Scientist: The target is an IPExxxVDY family protein from Cytophagia, with this sequence: MAKNKLQVTYDFDFLLLAVNASVKPYKLAWSLNKELGLNLMKSENIEIGFTQTKSLSIQNFANITDFQTVRLIRNKAEDVNGSFSGFLLPELKNFDYLILLENESITFNENVFISEIKQIPFVQFVSKINTQSLKSKDNLIF

The starting design is a 66-residue minibinder: MKKAKKNFIQYMLLPDGRGAIIVFYKGKSKPDKYIVTFKQFEKIFDPFDQGKLDFDQVVKMVEAYQ

The two are predicted to dock like this:
Amino acid sequence: MAKNKLQVTYDFDFLLLAVNASVKPYKLAWSLNKELGLNLMKSENIEIGFTQTKSLSIQNFANITDFQTVRLIRNKAEDVNGSFSGFLLPELKNFDYLILLENESITFNENVFISEIKQIPFVQFVSKINTQSLKSKDNLIF
Amino acid sequence: MKKAKKNFIQYMLLPDGRGAIIVFYKGKSKPDKYIVTFKQFEKIFDPFDQGKLDFDQVVKMVEAYQ
């Protein structure tokens, strides 16, 4: 038996999009709700701890149901009173937002979803991300 | 409805641009709900998201707008 380390295997079957939009988080959430009906609501910040004194606090809007979880996440951490500033996904530091979608419904059409986001006027760029290729992918385990 | 484990705030902009705010209090199962104008929403949540306002300050502002 390998004593090596606890092997954690994650099923990354969610959709991850990186989005550039030069607007405040609540305005992007508003547009996503209006155009896609996502019903995103500002939720408690995601807290990622690196050390006892060093952590990231990440804004997120969420709608979580039994069959779907959607989140709008601000990639750059909040600057809180001497707190370390960083990114949830440093490999994607050039993107303002992440959209995370877990969908157990079979009727979901990914291409339509992405296309509708791209049509929002202040959305500049949307890229589908291969989560398995991210060094920091464990930061997406909430 | 389960009792909230801490004081916290959820919020969103409604499709019509008004702000919807839900305030949860530790130990209570029923939150308080408020509607504010878009301008009032910005005055509260721009600084709140920057850590410049705490829970009590936000609630005080929201209640004053009613």

How does it sit on the target?

Colleague: All the structures and binding effects here are computed predictions, not measurements. The binder's first strand lies along a target loop, where binder Tyr11 forms a backbone-to-backbone hydrogen bond with target Lys42 and also touches target Phe61. Binder Gln10, Met12 and Ile22 gather around target Met41, while binder Leu13 rests against Tyr26 and Trp30 on a target helix. Salt bridges join binder Lys6 to target Glu44 and binder Asp46 to target Lys24.

Scientist: What does I22K/E63K do? Binder Ile22, on the second strand, touches target Met41, and Glu63, on the binder's second helix, has no lasting target contact.

Colleague: This design is predicted to bind better and becomes the parent sequence, on which further edits are made. Binder Lys22 still meets target Met41, plausibly through its hydrocarbon stem, and Lys63 stays off the interface. The contacts don't explain the gain, and neither edit can be credited alone.

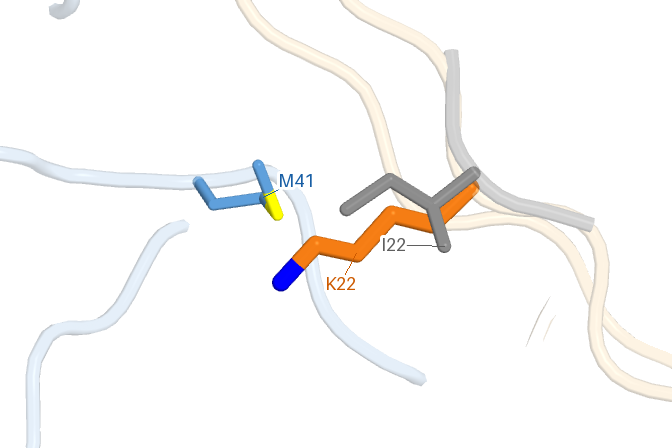
I22K beside target Met41, with the old side chain in gray, the new one in orange and the target in blue. Here and below, any dashes link polar atoms that lie close in one sampled model; the text counts only contacts that most of the models share.

Scientist: And A20F? Binder Ala20, also on the second strand, makes no consistent contact with the target.

Colleague: It is expected to help, so it joins the parent sequence. Binder Phe20 reaches target Met41, which binder Gln10 leaves, and the backbone of binder Pro15 gains a hydrogen bond to target Trp30. The ring probably covers a hydrophobic surface that alanine is too short to reach.

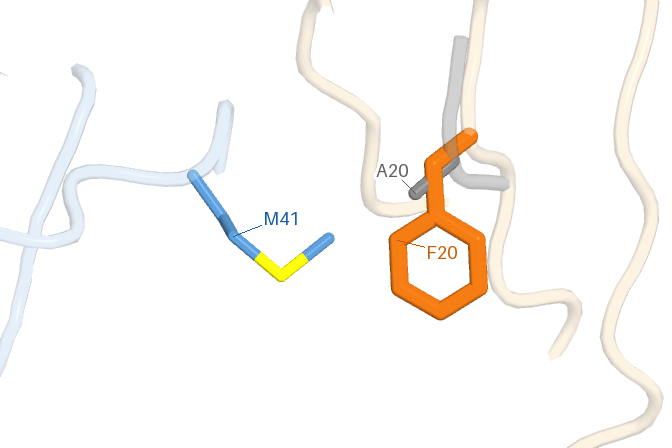
A20F beside target Met41.

Scientist: What about F8R/L13F, in the first strand? Binder Phe8 lies against target Glu44, and Leu13 against target Tyr26 and Trp30.

Colleague: The pair is predicted to bind far worse than the parent sequence. Both new residues keep those neighbours, and binder Phe13 adds a backbone hydrogen bond to target Asn33, but binder Leu14 and Pro15 lose theirs to target Trp30. The larger ring may displace the end of the strand, though F8R could contribute.

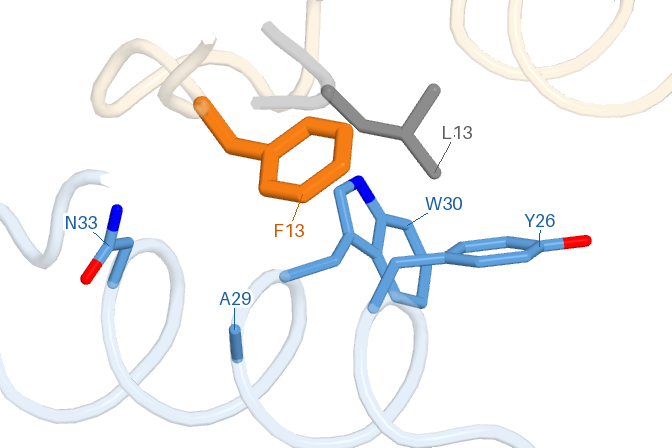
L13F among target Tyr26, Ala29, Trp30 and Asn33.

Scientist: How does Y11I/L13A fare? Binder Tyr11 contacts target Lys42 and Phe61, and Leu13 sits by the aromatic pair on the target helix.

Colleague: By the model, it is much less likely to bind. No reliable placement emerges, so there are no new contacts to describe. Shrinking both side chains probably removes too much of the strand's contact surface.

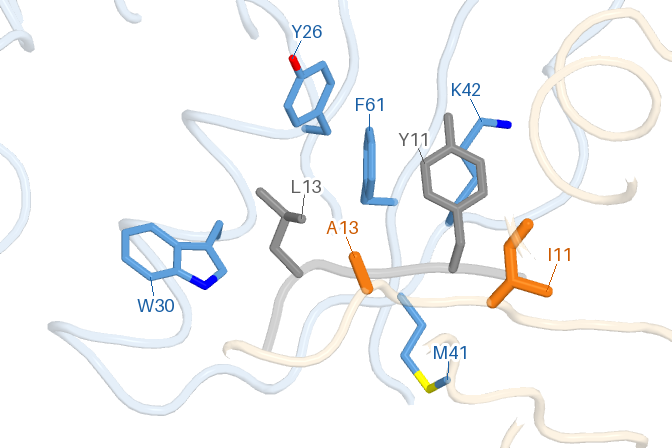
Y11I/L13A with target Tyr26, Trp30, Met41, Lys42 and Phe61.

Scientist: Take D49N, in the binder's first helix. In the parent sequence, Asp49 only grazes target Tyr26, Lys42, Gln59 and Glu78.

Colleague: That is predicted to impair binding. Binder Asn49 keeps those faint contacts except the one with target Lys42. Since the two side chains are similar in size, the loss may reflect a missing attraction between the negative charge and that lysine.

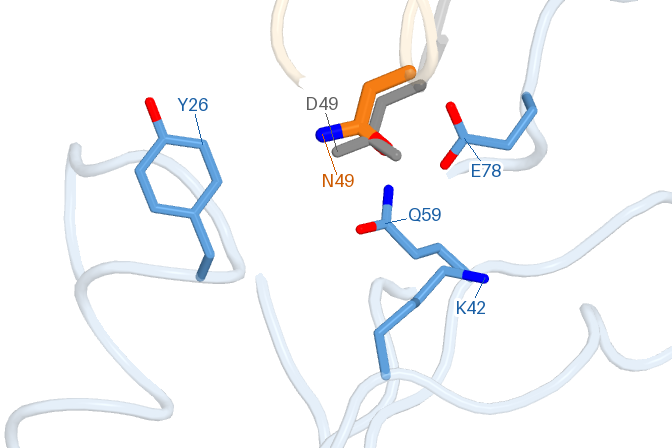
D49N with target Tyr26, Lys42, Gln59 and Glu78.

Scientist: What happens with M12F/I21A? Binder Met12 touches target Met41, while Ile21, on the binder's second strand, has no regular target partner.

Colleague: This design is predicted to bind much worse. Binder Phe12 still touches target Met41, but binder Phe20 no longer does. The two rings may compete for space, or trimming Ile21 may loosen the binder's fold.

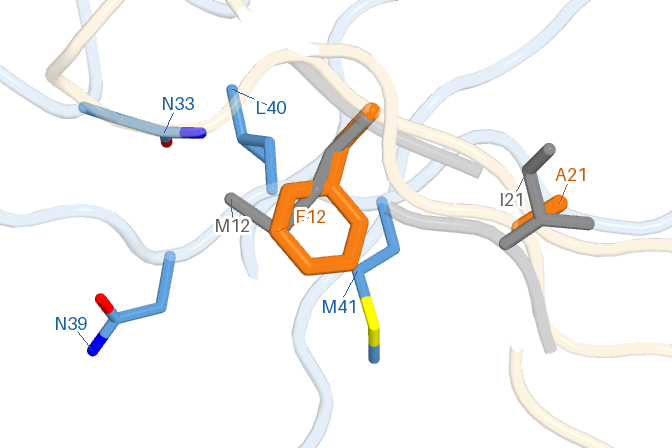
M12F/I21A with target Asn33, Asn39, Leu40 and Met41.

Scientist: And K6E/L13R? Lys6, in a binder loop, pairs with target Glu44, and binder Leu13 contacts target Tyr26 and Trp30.

Colleague: Together they are expected to hurt badly, and the binder can't be placed with confidence. One edit puts like charges together and the other puts a charge where a hydrophobic side chain sat, so either could be responsible.

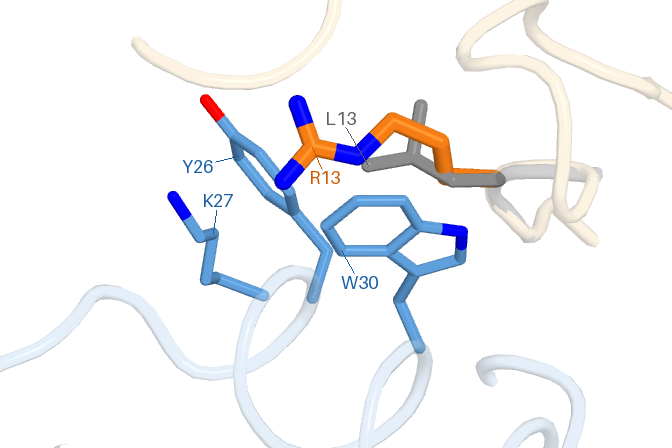
L13R laid onto the parent sequence's pose, with target Tyr26, Lys27 and Trp30.

Scientist: What of K2R? Binder Lys2 is in the loop at the start of the chain, without a stable target contact.

Colleague: Predicted binding is about the same, and the parent sequence keeps its lysine. Binder Arg2 finds no lasting partner either, as seems natural for a swap that preserves charge outside the main interface.

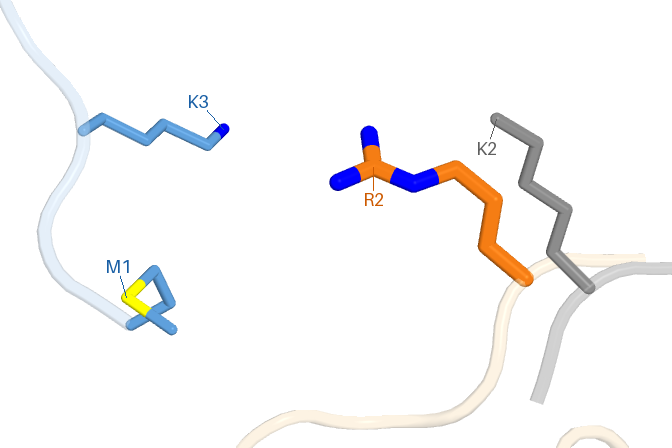
K2R with target Met1 and Lys3.

Scientist: Consider M12W/D49N. Binder Met12 leans on target Met41, and Asp49 brushes target Lys42 and nearby residues.

Colleague: This is predicted to impair binding severely. Binder Trp12 and Gln10 contact target Met41, while binder Phe20 and Lys22 both lose it. The drop exceeds that of D49N alone, suggesting that a bulky ring at position 12 crowds out its neighbours, as phenylalanine may also do.

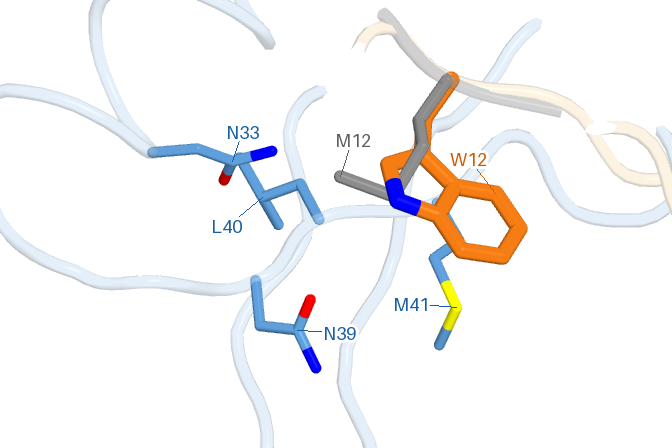
M12W with target Asn33, Asn39, Leu40 and Met41.

Scientist: What does D46G do? Asp46, on the binder's first helix, has a salt bridge to target Lys24 and a hydrogen bond to target Tyr26.

Colleague: It is expected to make little difference and isn't carried forward. Binder Gly46 makes a backbone hydrogen bond with target Lys24, binder Glu42 now hydrogen-bonds to target Tyr26, and binder Phe38 meets target Trp30. These contacts may compensate for the missing side chain.

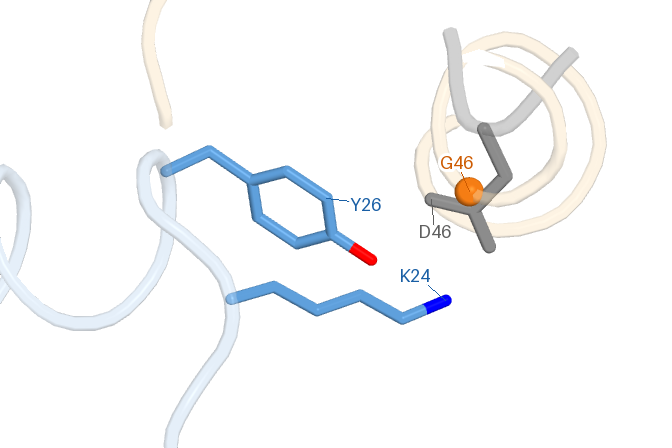
D46G beside target Lys24 and Tyr26.

Scientist: How about I9W/Y11T, in the first strand? Binder Ile9 skims target Lys42, while Tyr11 lies against that lysine and target Phe61.

Colleague: That design is far less likely to bind, by the model. Binder Trp9 remains peripheral, and Thr11 keeps the backbone hydrogen bond but loses target Phe61. Contacts along the binder's first helix shift too. As with Y11I, a short branched residue may be a poor substitute for the ring, though neither edit appears alone.

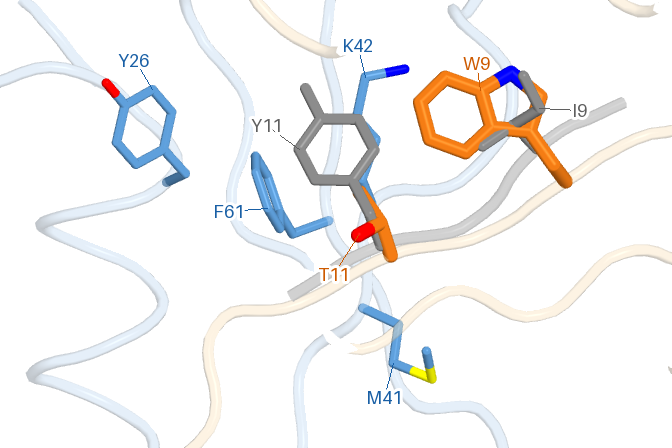
I9W/Y11T with target Tyr26, Met41, Lys42 and Phe61.

Scientist: And L13M by itself, where binder Leu13 meets target Tyr26 and Trp30?

Colleague: It is predicted to bind far worse. Binder Met13 touches the same two rings, and binder Phe38 even gains target Lys27, so the contacts don't account for it. Perhaps leucine's compact fork fits there better than a long, flexible chain.

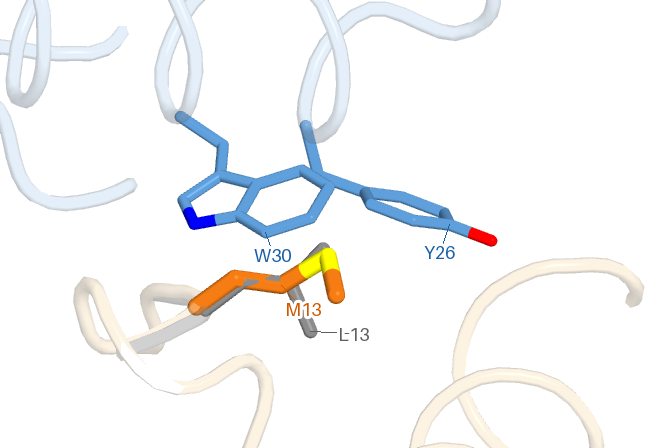
L13M beside target Tyr26 and Trp30.

Scientist: What comes of F8R/F20N? Binder Phe8 touches target Glu44, and binder Phe20 covers target Met41.

Colleague: The combination is expected to hurt. Binder Arg8 forms a salt bridge with target Glu44, but binder Asn20 hardly reaches target Met41. Given the A20F result, losing the hydrophobic cover probably outweighs any benefit from the new charge pair.

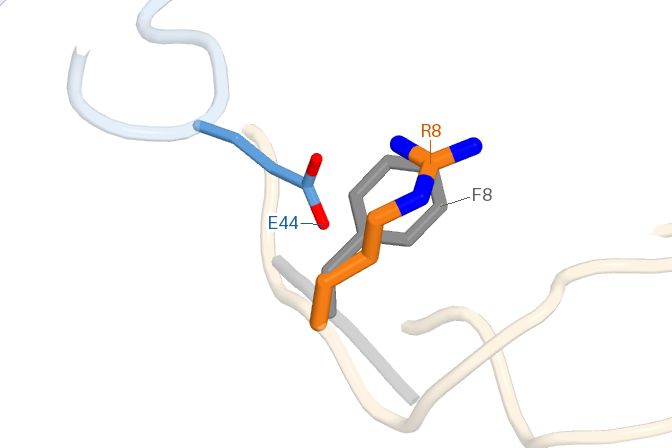
F8R beside target Glu44.

Scientist: Take E42Y/D49S, in the first helix. Binder Glu42 and Asp49 both graze target Tyr26, and the aspartate also brushes target Lys42, Gln59 and Glu78.

Colleague: Binding is predicted to be much worse, and the model gives no dependable arrangement of the complex. Such light contacts explain little, although removing two negative charges may weaken attraction to a site bearing several lysines.

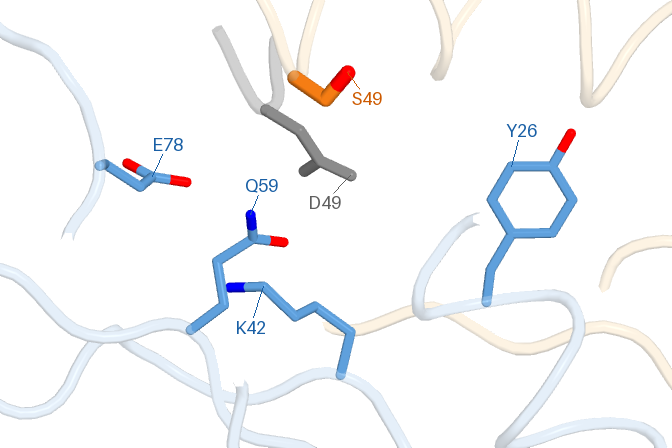
D49S with target Tyr26, Lys42, Gln59 and Glu78.

Scientist: How does K6E/L13I compare with the parent sequence? Binder Lys6 bridges to target Glu44, and Leu13 rests on target Tyr26 and Trp30.

Colleague: It is predicted to impair binding greatly. Binder Glu6 loses the salt bridge, while Ile13 still touches both target rings and binder Glu42 gains a bridge to target Lys27. Repulsion from target Glu44 and isoleucine's different branching are both plausible causes.

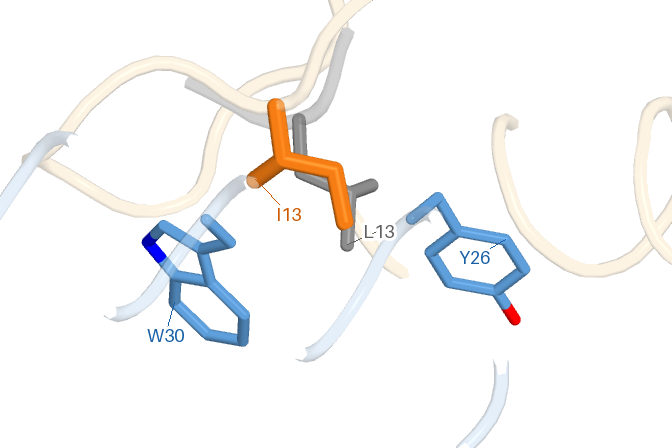
L13I beside target Tyr26 and Trp30.

Scientist: What about L14Y/D49L? Binder Leu14, ending the first strand, has a backbone hydrogen bond to target Trp30, and Asp49 sits loosely near target Tyr26 and Lys42.

Colleague: By the model, this design is much less likely to bind. Binder Tyr14 keeps the hydrogen bond, and binder Leu49 settles against target Tyr26. The contacts offer no clear cause, but position 49 again loses its charge.

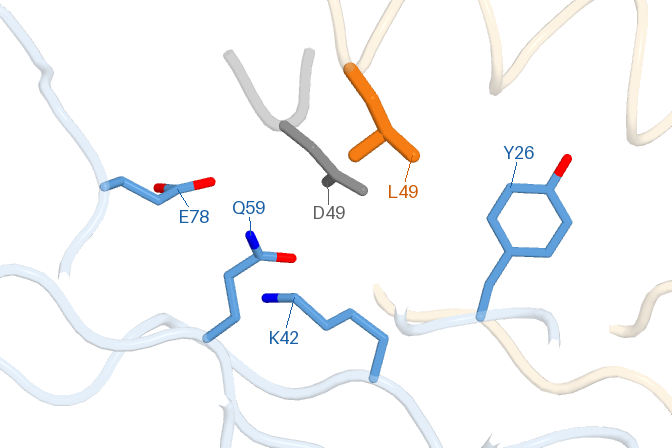
D49L with target Tyr26, Lys42, Gln59 and Glu78.

Scientist: And Y34F? Binder Tyr34, on the third strand, has no persistent contact with the target.

Colleague: Predicted binding is essentially unchanged, so the parent sequence stays. Binder Phe34 is also away from the target, which probably leaves the hydroxyl with little role at the interface.

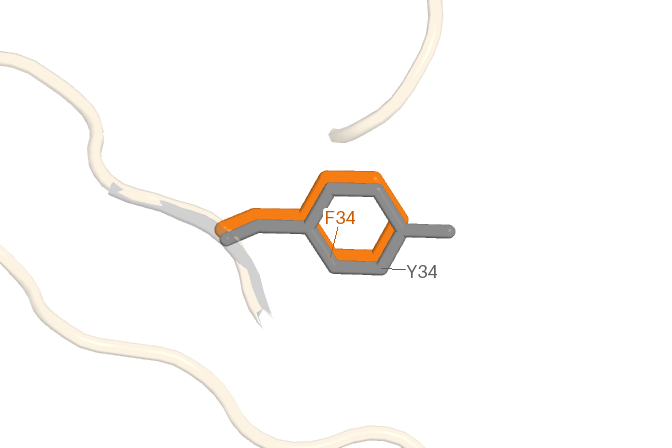
Y34F, with no target residue near enough to draw.

Scientist: Which design is best overall?

Colleague: The one carrying A20F/I22K/E63K. It is predicted to bind far better than the start, and its interface is modelled with confidence: MKKAKKNFIQYMLLPDGRGFIKVFYKGKSKPDKYIVTFKQFEKIFDPFDQGKLDFDQVVKMVKAYQ

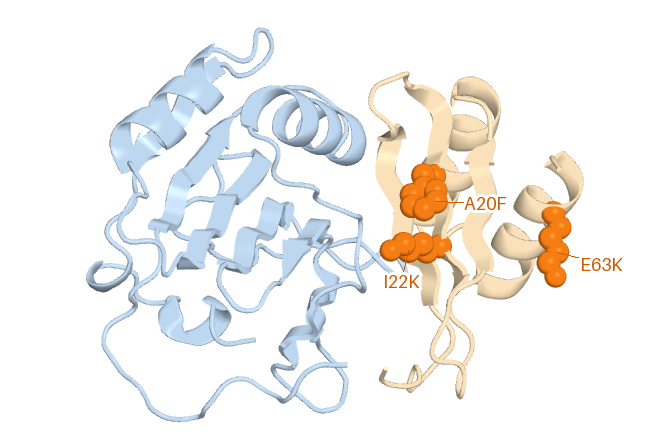
The whole final complex, with the target in pale blue, the binder in pale orange and the side chains of A20F/I22K/E63K as orange spheres.

Scientist: So what does this target want from a binder?

Colleague: The predictions favor a strand held by backbone hydrogen bonds to target Lys42 and Trp30, with closely fitted hydrophobic side chains. The clearest preferences are leucine at binder position 13, against target Tyr26 and Trp30, and phenylalanine at 20, over target Met41. Aspartate at binder position 49 is also favored despite its faint contacts. Paired edits suggest, less firmly, keeping binder Tyr11 for target Phe61, binder Lys6 for target Glu44, and the flexible binder Met12 and Lys22 around target Met41. Binder positions 2, 34 and 46 tolerate the substitutions tried. The predictions argue against replacing binder Leu13, even with methionine, and against designs that shrink position 11, put a large ring at 12, reverse the charge at 6 or neutralize 49.